Client: The target is a bacterial polymer-forming cytoskeletal protein: MANTTIGSSIVIEGEITSQEAVVVQGTVKGKIETSQSVFVENSATVEADVTGESVEVSGNVTGNVDAQTRVEIKAEGSMVGDVKSPRILIADGARYKGSIDMGQ
The starting binder is a nanobody: QVQLQESGGGLVQAGGSLRLSCKASGILLRSLQVTWYRQAPGKERELVALIVGKTGIYTVDSVKGRFTISRDNVQNTVYLEMNNLKPEDTAVYYCNAYSFSLERDYWGQGTQVTVSS

Modelled complex:
């Protein structure tokens, strides 16, 4: 599996554009855009709009998430913002605030 | 064996109301995410509303204020109350239950809702 990992000690302020899976363990502010999956792990803080094929949130996201296939917010995850995806999974225990919409 | 059965669809005039039911056997809905989808002729299936846990209730903006999702744990049933129905709500409505622990979907067969103008 080809992916790009943003390690737990890294802070990025800017835009990430990729054609690989993006795994976030650190801090990203701005924008994440990839044609593959985005994984926001437990240690991560994302203050960004996120666009991907699928997006999985185990850490903290503030911003809008747009996924082509699915968004999943895990039980340990926290998100504030709008979610747009044809499939949205919000595990019991997840902290989510915002609007959901079908993928358009 | 796990089964989901939708009911409550039918023909209704615009402005009317229907309540859909999704009754489960073989699995407890209270521990799952239950999602109502709909699919109109010639369109892709689209998410309408979901319920998970005690307070996790979410609806899409196009039906917010008109549709309400709820769960009765005693009857092991999830409902979709649809008010102020419009012709664009015409679709087959499907119930999906997702188990996070098993990472598995269960689907019902669907119930037709037809809203005449």
């Amino acid at each position: 599996m080809a992916n790009t990992t943003i390690g737990s000690s890294i802070v990025i302020e800017g835009e990430i554009t990729s054609q690989e899976a993006v795994v976030v363990q650190g801090t990203v502010k701005g924008k994440i855009e990839t044609s593959q999956s985005v994984f926001v792990e437990n240690s991560a803080t994302v203050e960004a709009d996120v666009t991907g094929e699928s997006v999985e949130v185990s850490g903290n996201v503030t911003g809008n998430v747009d996924a082509q296939t699915r968004v999943e917010i895990k039980a340990e995850g926290s998100m504030v913002g709008d979610v747009k995806s044809p499939r949205i999974l919000i595990a019991d225990g997840a902290r989510y605030k915002g609007s959901i919409d079908m993928g358009q | 064996q796990v089964q989901l059965q939708e009911s409550g669809g039918g023909l209704v005039q615009a402005g009317g109301s229907l309540r859909l039911s999704c009754k489960a056997s073989g699995i407890l809905l209270r521990s799952l995410q239950v999602t109502w989808y709909r699919q109109a002729p010639g369109k892709e299936r689209e998410l309408v509303a979901l319920i998970v846990g005690k307070t996790g209730i979410y609806t899409v903006d196009s039906v917010k204020g008109r549709f309400t999702i709820s769960r009765d744990n005693v009857q092991n049933t999830v409902y979709l109350e649809m008010n102020n129905l419009k012709p664009e709500d015409t679709a087959v409505y499907y119930c999906n239950a997702y188990s996070f622990s098993l990472e598995r979907d269960y689907w019902g067969q669907g119930t037709q809702v037809t809203v005449s103008s």
Where do they meet?

Consultant: Nothing here is measured in a lab; structures and outcomes alike are computed. Numbering runs sequentially along each chain, without an antibody scheme.

The site centers on the target's R87–I90 strand. The binder's Q33, in CDR1, hydrogen bonds to the backbone of target I88 and I90. CDR2 and nearby framework residues cover target I88, I90, Y96, I100 and M102, while CDR3 lies against target L89 and forms a salt bridge with R87. Each trial is compared with the template, meaning the best design so far.

Client: How does binding shift, if at all, with L50I/G53W/F100I?

Consultant: It shifts sharply downward in the prediction. In CDR2, L50 rests on target I88 and G53 grazes D92; in CDR3, F100 covers target L89, I90 and A91. The variant has no reliable pose, and the blame can't be divided among its mutations.

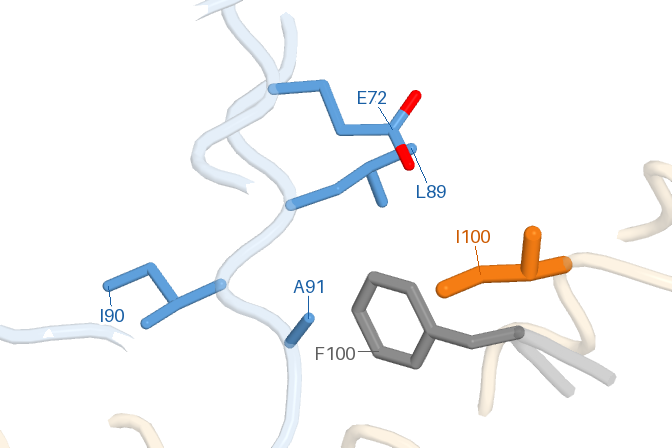
F100I beside target E72, L89, I90 and A91, with the old side chain gray, the new one orange and target residues blue. These views use one predicted model apiece and draw its polar contacts as dashes; the text goes by what most predictions agree on, which may be fewer bonds.

Client: What is the impact of Y98H, in CDR3, on binding strength?

Consultant: Predicted strength decreases. Like tyrosine, histidine lies against target L89, and it adds a hydrogen bond to R87. That bond evidently isn't enough, perhaps because the smaller, more polar ring covers leucine less well.

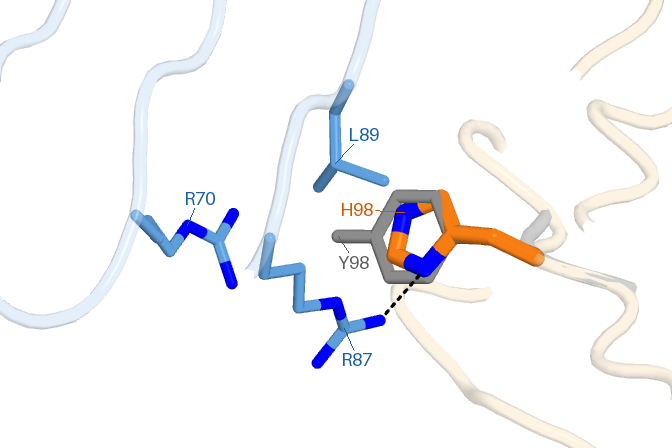
Y98H beside target R70, R87 and L89.

Client: How's binding affected by F100V?

Consultant: Very negatively, as modelled. No dependable complex emerges. Valine is hydrophobic but short, so it probably can't replace the broad ring spanning target L89 to A91.

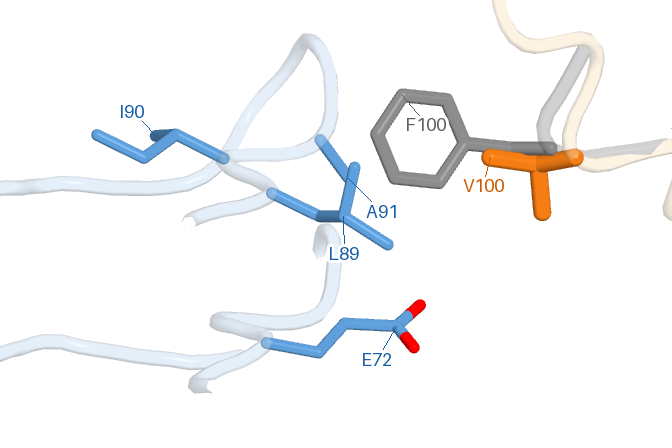
F100V overlaid on the template's pose, with target E72, L89, I90 and A91.

Client: What happens to affinity with G53D/F100G/D105N?

Consultant: Predicted affinity falls steeply, and the pose becomes uncertain. The variant puts an acid near target D92, strips away the F100 ring, and neutralizes the CDR3 aspartate that pairs with target R87. Any of these could hurt.

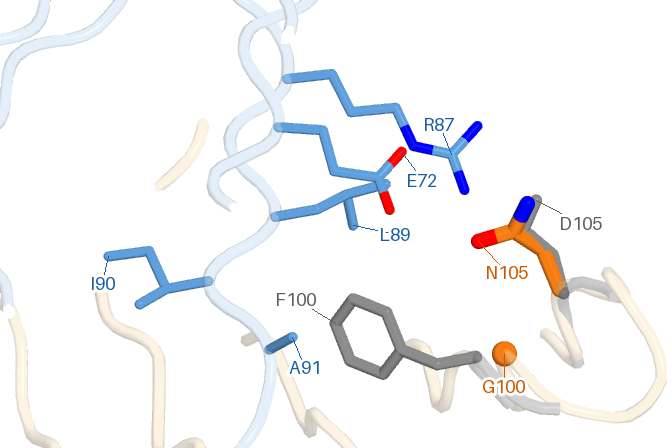
F100G/D105N overlaid on the template's pose, with target E72, R87, L89, I90 and A91.

Client: Does L50I/T59V/Y98W make the binder less effective?

Consultant: Yes, it is predicted to be less effective. Tryptophan reaches target R87 as well as L89, but I50 only brushes I88 and I100, where leucine sat firmly on I88. In CDR2, V59 loses threonine's faint touch on target I100, and framework L47 comes off I88. Looser packing around I88 may be the cost, though no mutation is isolated.

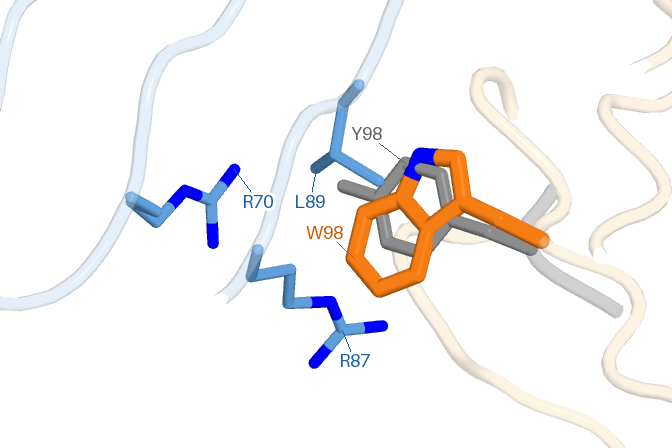
Y98W beside target R70, R87 and L89.

Client: Does binding shift with L50F?

Consultant: The prediction shifts far downward, with no trustworthy pose. Leucine's place against target I88 may be too tight for a rigid aromatic ring.

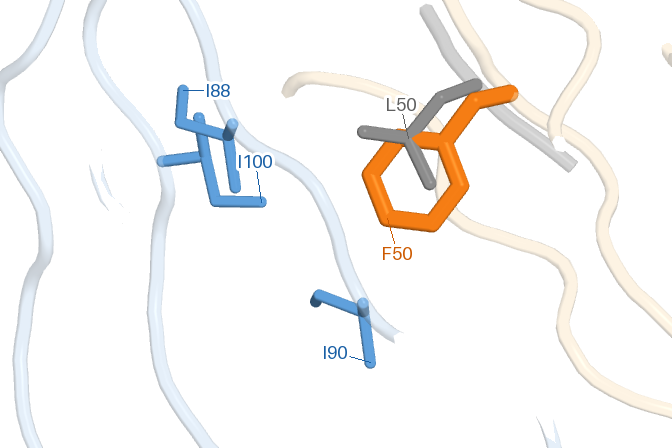
L50F beside target I88, I90 and I100.

Client: What does G53S/Y58F/F100L do to binding strength?

Consultant: Computed strength decreases greatly, and the binder's placement is unresolved. Y58, in CDR2, lies on target I90, Y96 and I100, and phenylalanine keeps that ring. Given the F100V result, I suspect the loss of the F100 ring, but the other mutations aren't cleared.

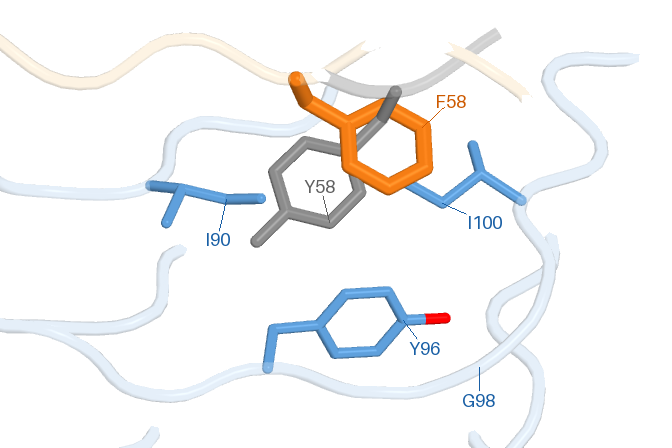
Y58F beside target I90, Y96, G98 and I100.

Client: How's binding affected by Y98R?

Consultant: Negatively, and by a wide predicted margin. There is no credible pose to inspect. Arginine removes the ring from target L89 and brings positive charge near R87, both plausible penalties.

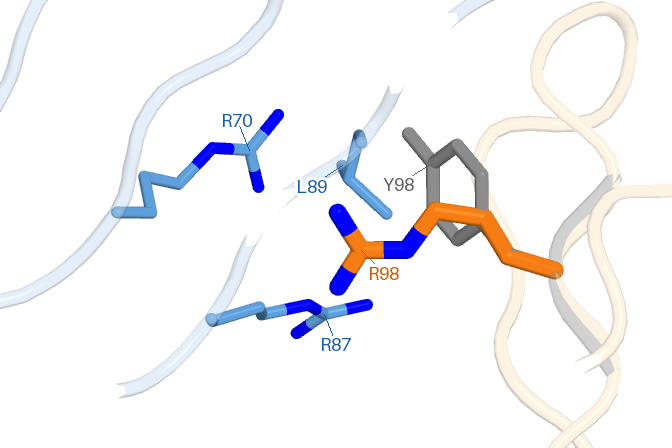
Y98R overlaid on the template's pose, with target R70, R87 and L89.

Client: What happens to affinity when F100W is introduced?

Consultant: Expected affinity falls a long way, again without a settled pose. Being aromatic isn't sufficient here. Since valine also fares badly, the surface at target L89 to A91 seems to suit phenylalanine's particular size and shape.

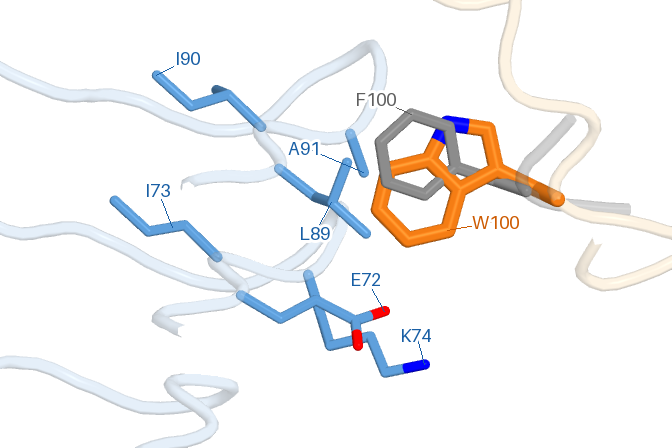
F100W beside target E72, I73, K74, L89, I90 and A91.

Client: Does G53Y/Y58V/Y98V render the binder less effective?

Consultant: Yes, far less in the prediction, which finds no convincing complex. Valines replace the rings over target I90, Y96 and I100 and over L89, while tyrosine adds bulk near D92. Lost hydrophobic cover is a likely cause, but the effects can't be separated.

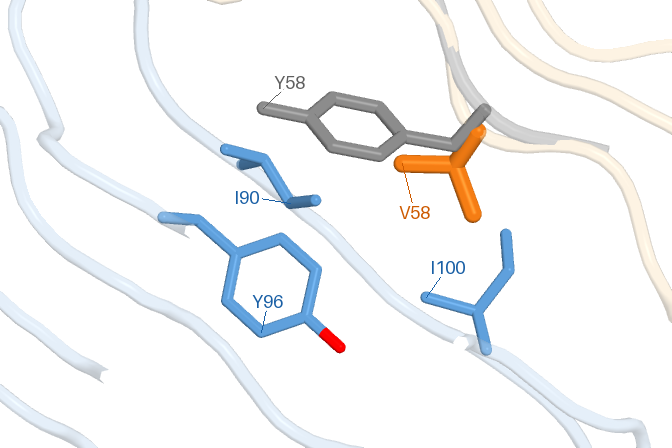
Y58V overlaid on the template's pose, with target I90, Y96 and I100.

Client: Which way, if any, does binding shift with I57A, in CDR2?

Consultant: It shifts upward in the prediction, and this variant becomes the template. Neither isoleucine nor alanine makes a lasting contact with the target, so the contacts don't explain the gain. An effect on the loop's shape is possible.

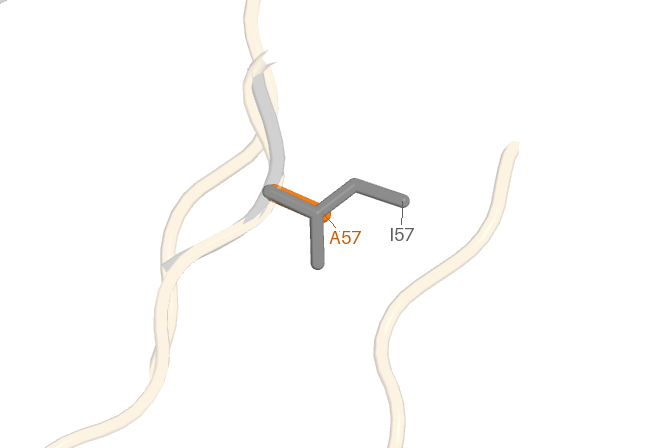
I57A, with no target residue close enough to be drawn.

Client: What is the impact of D105Y on that template?

Consultant: Predicted binding strength decreases drastically, leaving the pose in doubt. Tyrosine can't supply aspartate's salt bridge to target R87. That suggests the charge pair matters, although the added bulk may also interfere.

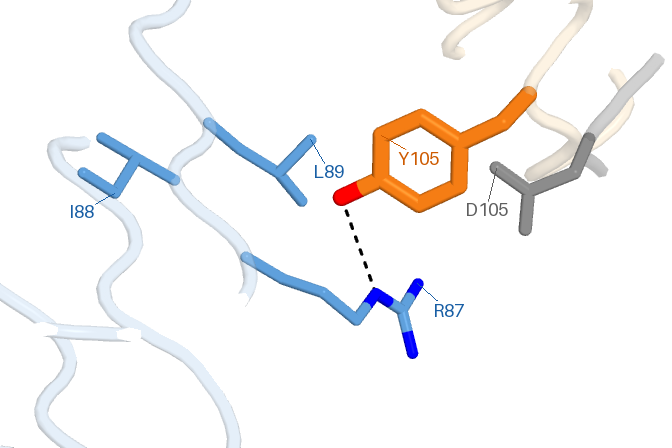
D105Y beside target R87, I88 and L89.

Client: How's binding affected by V52L/Y58F/F100R?

Consultant: Strongly negatively, according to the prediction, with no reliable placement. V52, in CDR2, sits against target I90 and D92, where leucine might crowd. Arginine also puts charge on the hydrophobic patch that F100 covers. The share of each mutation, including Y58F, is unknown.

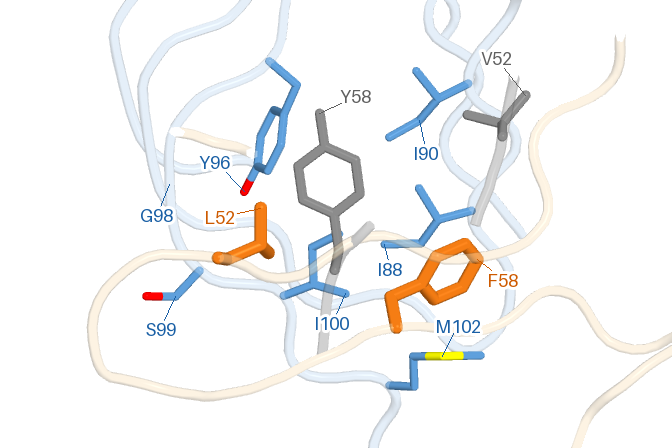
V52L/Y58F beside target I88, I90, Y96, G98, S99, I100 and M102.

Client: What happens to affinity with V52T?

Consultant: Predicted affinity rises, so V52T joins I57A in the template. Threonine stays against target I90 but gives up valine's contact with D92. The binder's G53 and K54 now make backbone hydrogen bonds with D92, and its L47 reaches target M102. A polar residue of valine's size may let the loop settle better beside the aspartate.

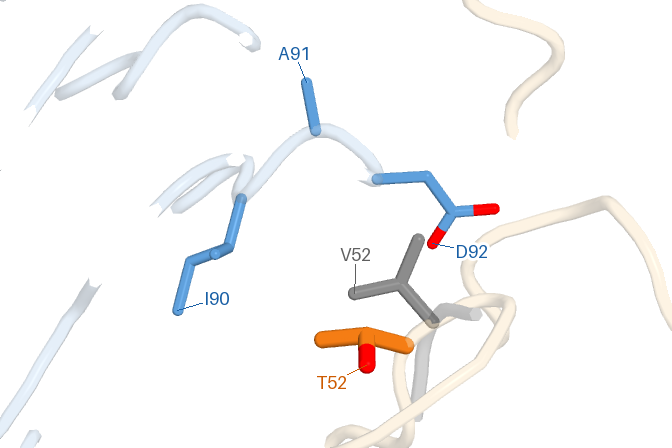
V52T beside target I90, A91 and D92.

Client: Does G53N/T55V/Y58F, all in CDR2, make the binder less effective?

Consultant: No, it is predicted to be more effective, and all three enter the template. Where glycine offered a backbone hydrogen bond, N53 both hydrogen bonds to target D92 and rests against it. T55 had no consistent contact, whereas V55 meets target I90 and A94. F58 keeps tyrosine's contacts with target I90, Y96 and I100, so the hydroxyl seems dispensable. The new contacts could explain the gain, but the credit belongs to the set.

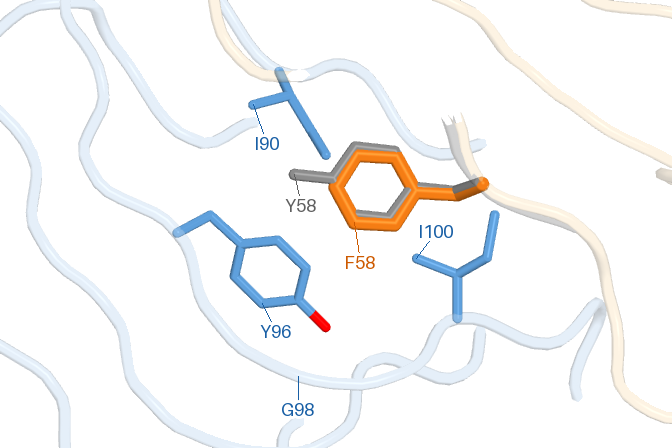
Y58F beside target I90, Y96, G98 and I100.

Client: How does binding shift with F58P?

Consultant: It shifts far downward in the prediction. Proline keeps target I100 but loses I90 and Y96. The binder's K54 loses its backbone bond to D92, and framework V60 moves from target D101 to M102. Removing the ring and constraining the backbone probably unsettles CDR2.

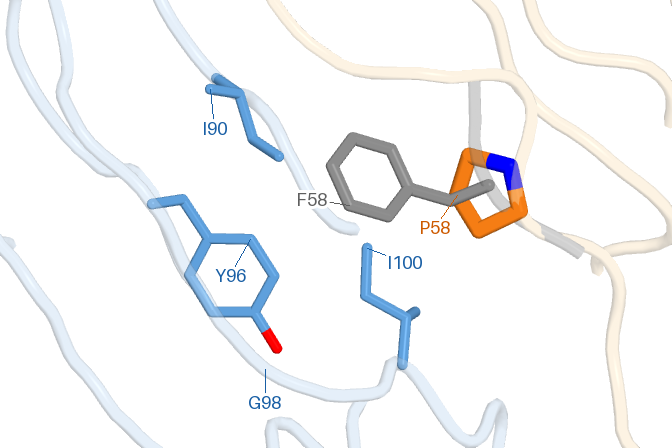
F58P beside target I90, Y96, G98 and I100.

Client: Which design comes out best overall?

Consultant: The one carrying V52T/G53N/T55V/I57A/Y58F. It is predicted to bind far better than the start, with a confidently modelled interface. Its sequence is: QVQLQESGGGLVQAGGSLRLSCKASGILLRSLQVTWYRQAPGKERELVALITNKVGAFTVDSVKGRFTISRDNVQNTVYLEMNNLKPEDTAVYYCNAYSFSLERDYWGQGTQVTVSS

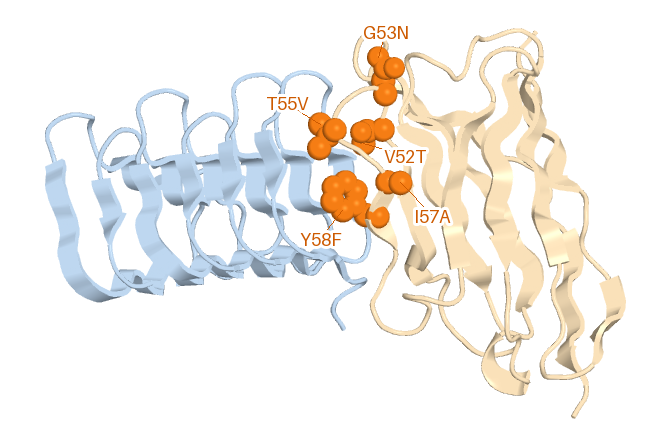
The final complex, with the target pale blue, the binder pale orange and side chains that differ from the start as orange spheres.

Client: So what does this target want from a binder?

Consultant: The predictions favor closely fitted hydrophobic cover around target I88, L89 and I90, with polar partners at either end. On the binder, that means F100 and Y98 over L89, leucine at 50 against I88, and an aromatic ring at 58 across I90, Y96 and I100. D105 supplies the acid for target R87. Q33's bonds to the target backbone persist, though that position is untested.

The room for improvement appears in CDR2: threonine at 52 near target D92, alanine at 57 for reasons unclear, and N53 with V55, supported only in combination with F58.

The predictions argue against smaller or larger side chains at 100, histidine or arginine at 98, phenylalanine at 50, proline at 58, and trading the acid at 105 for tyrosine.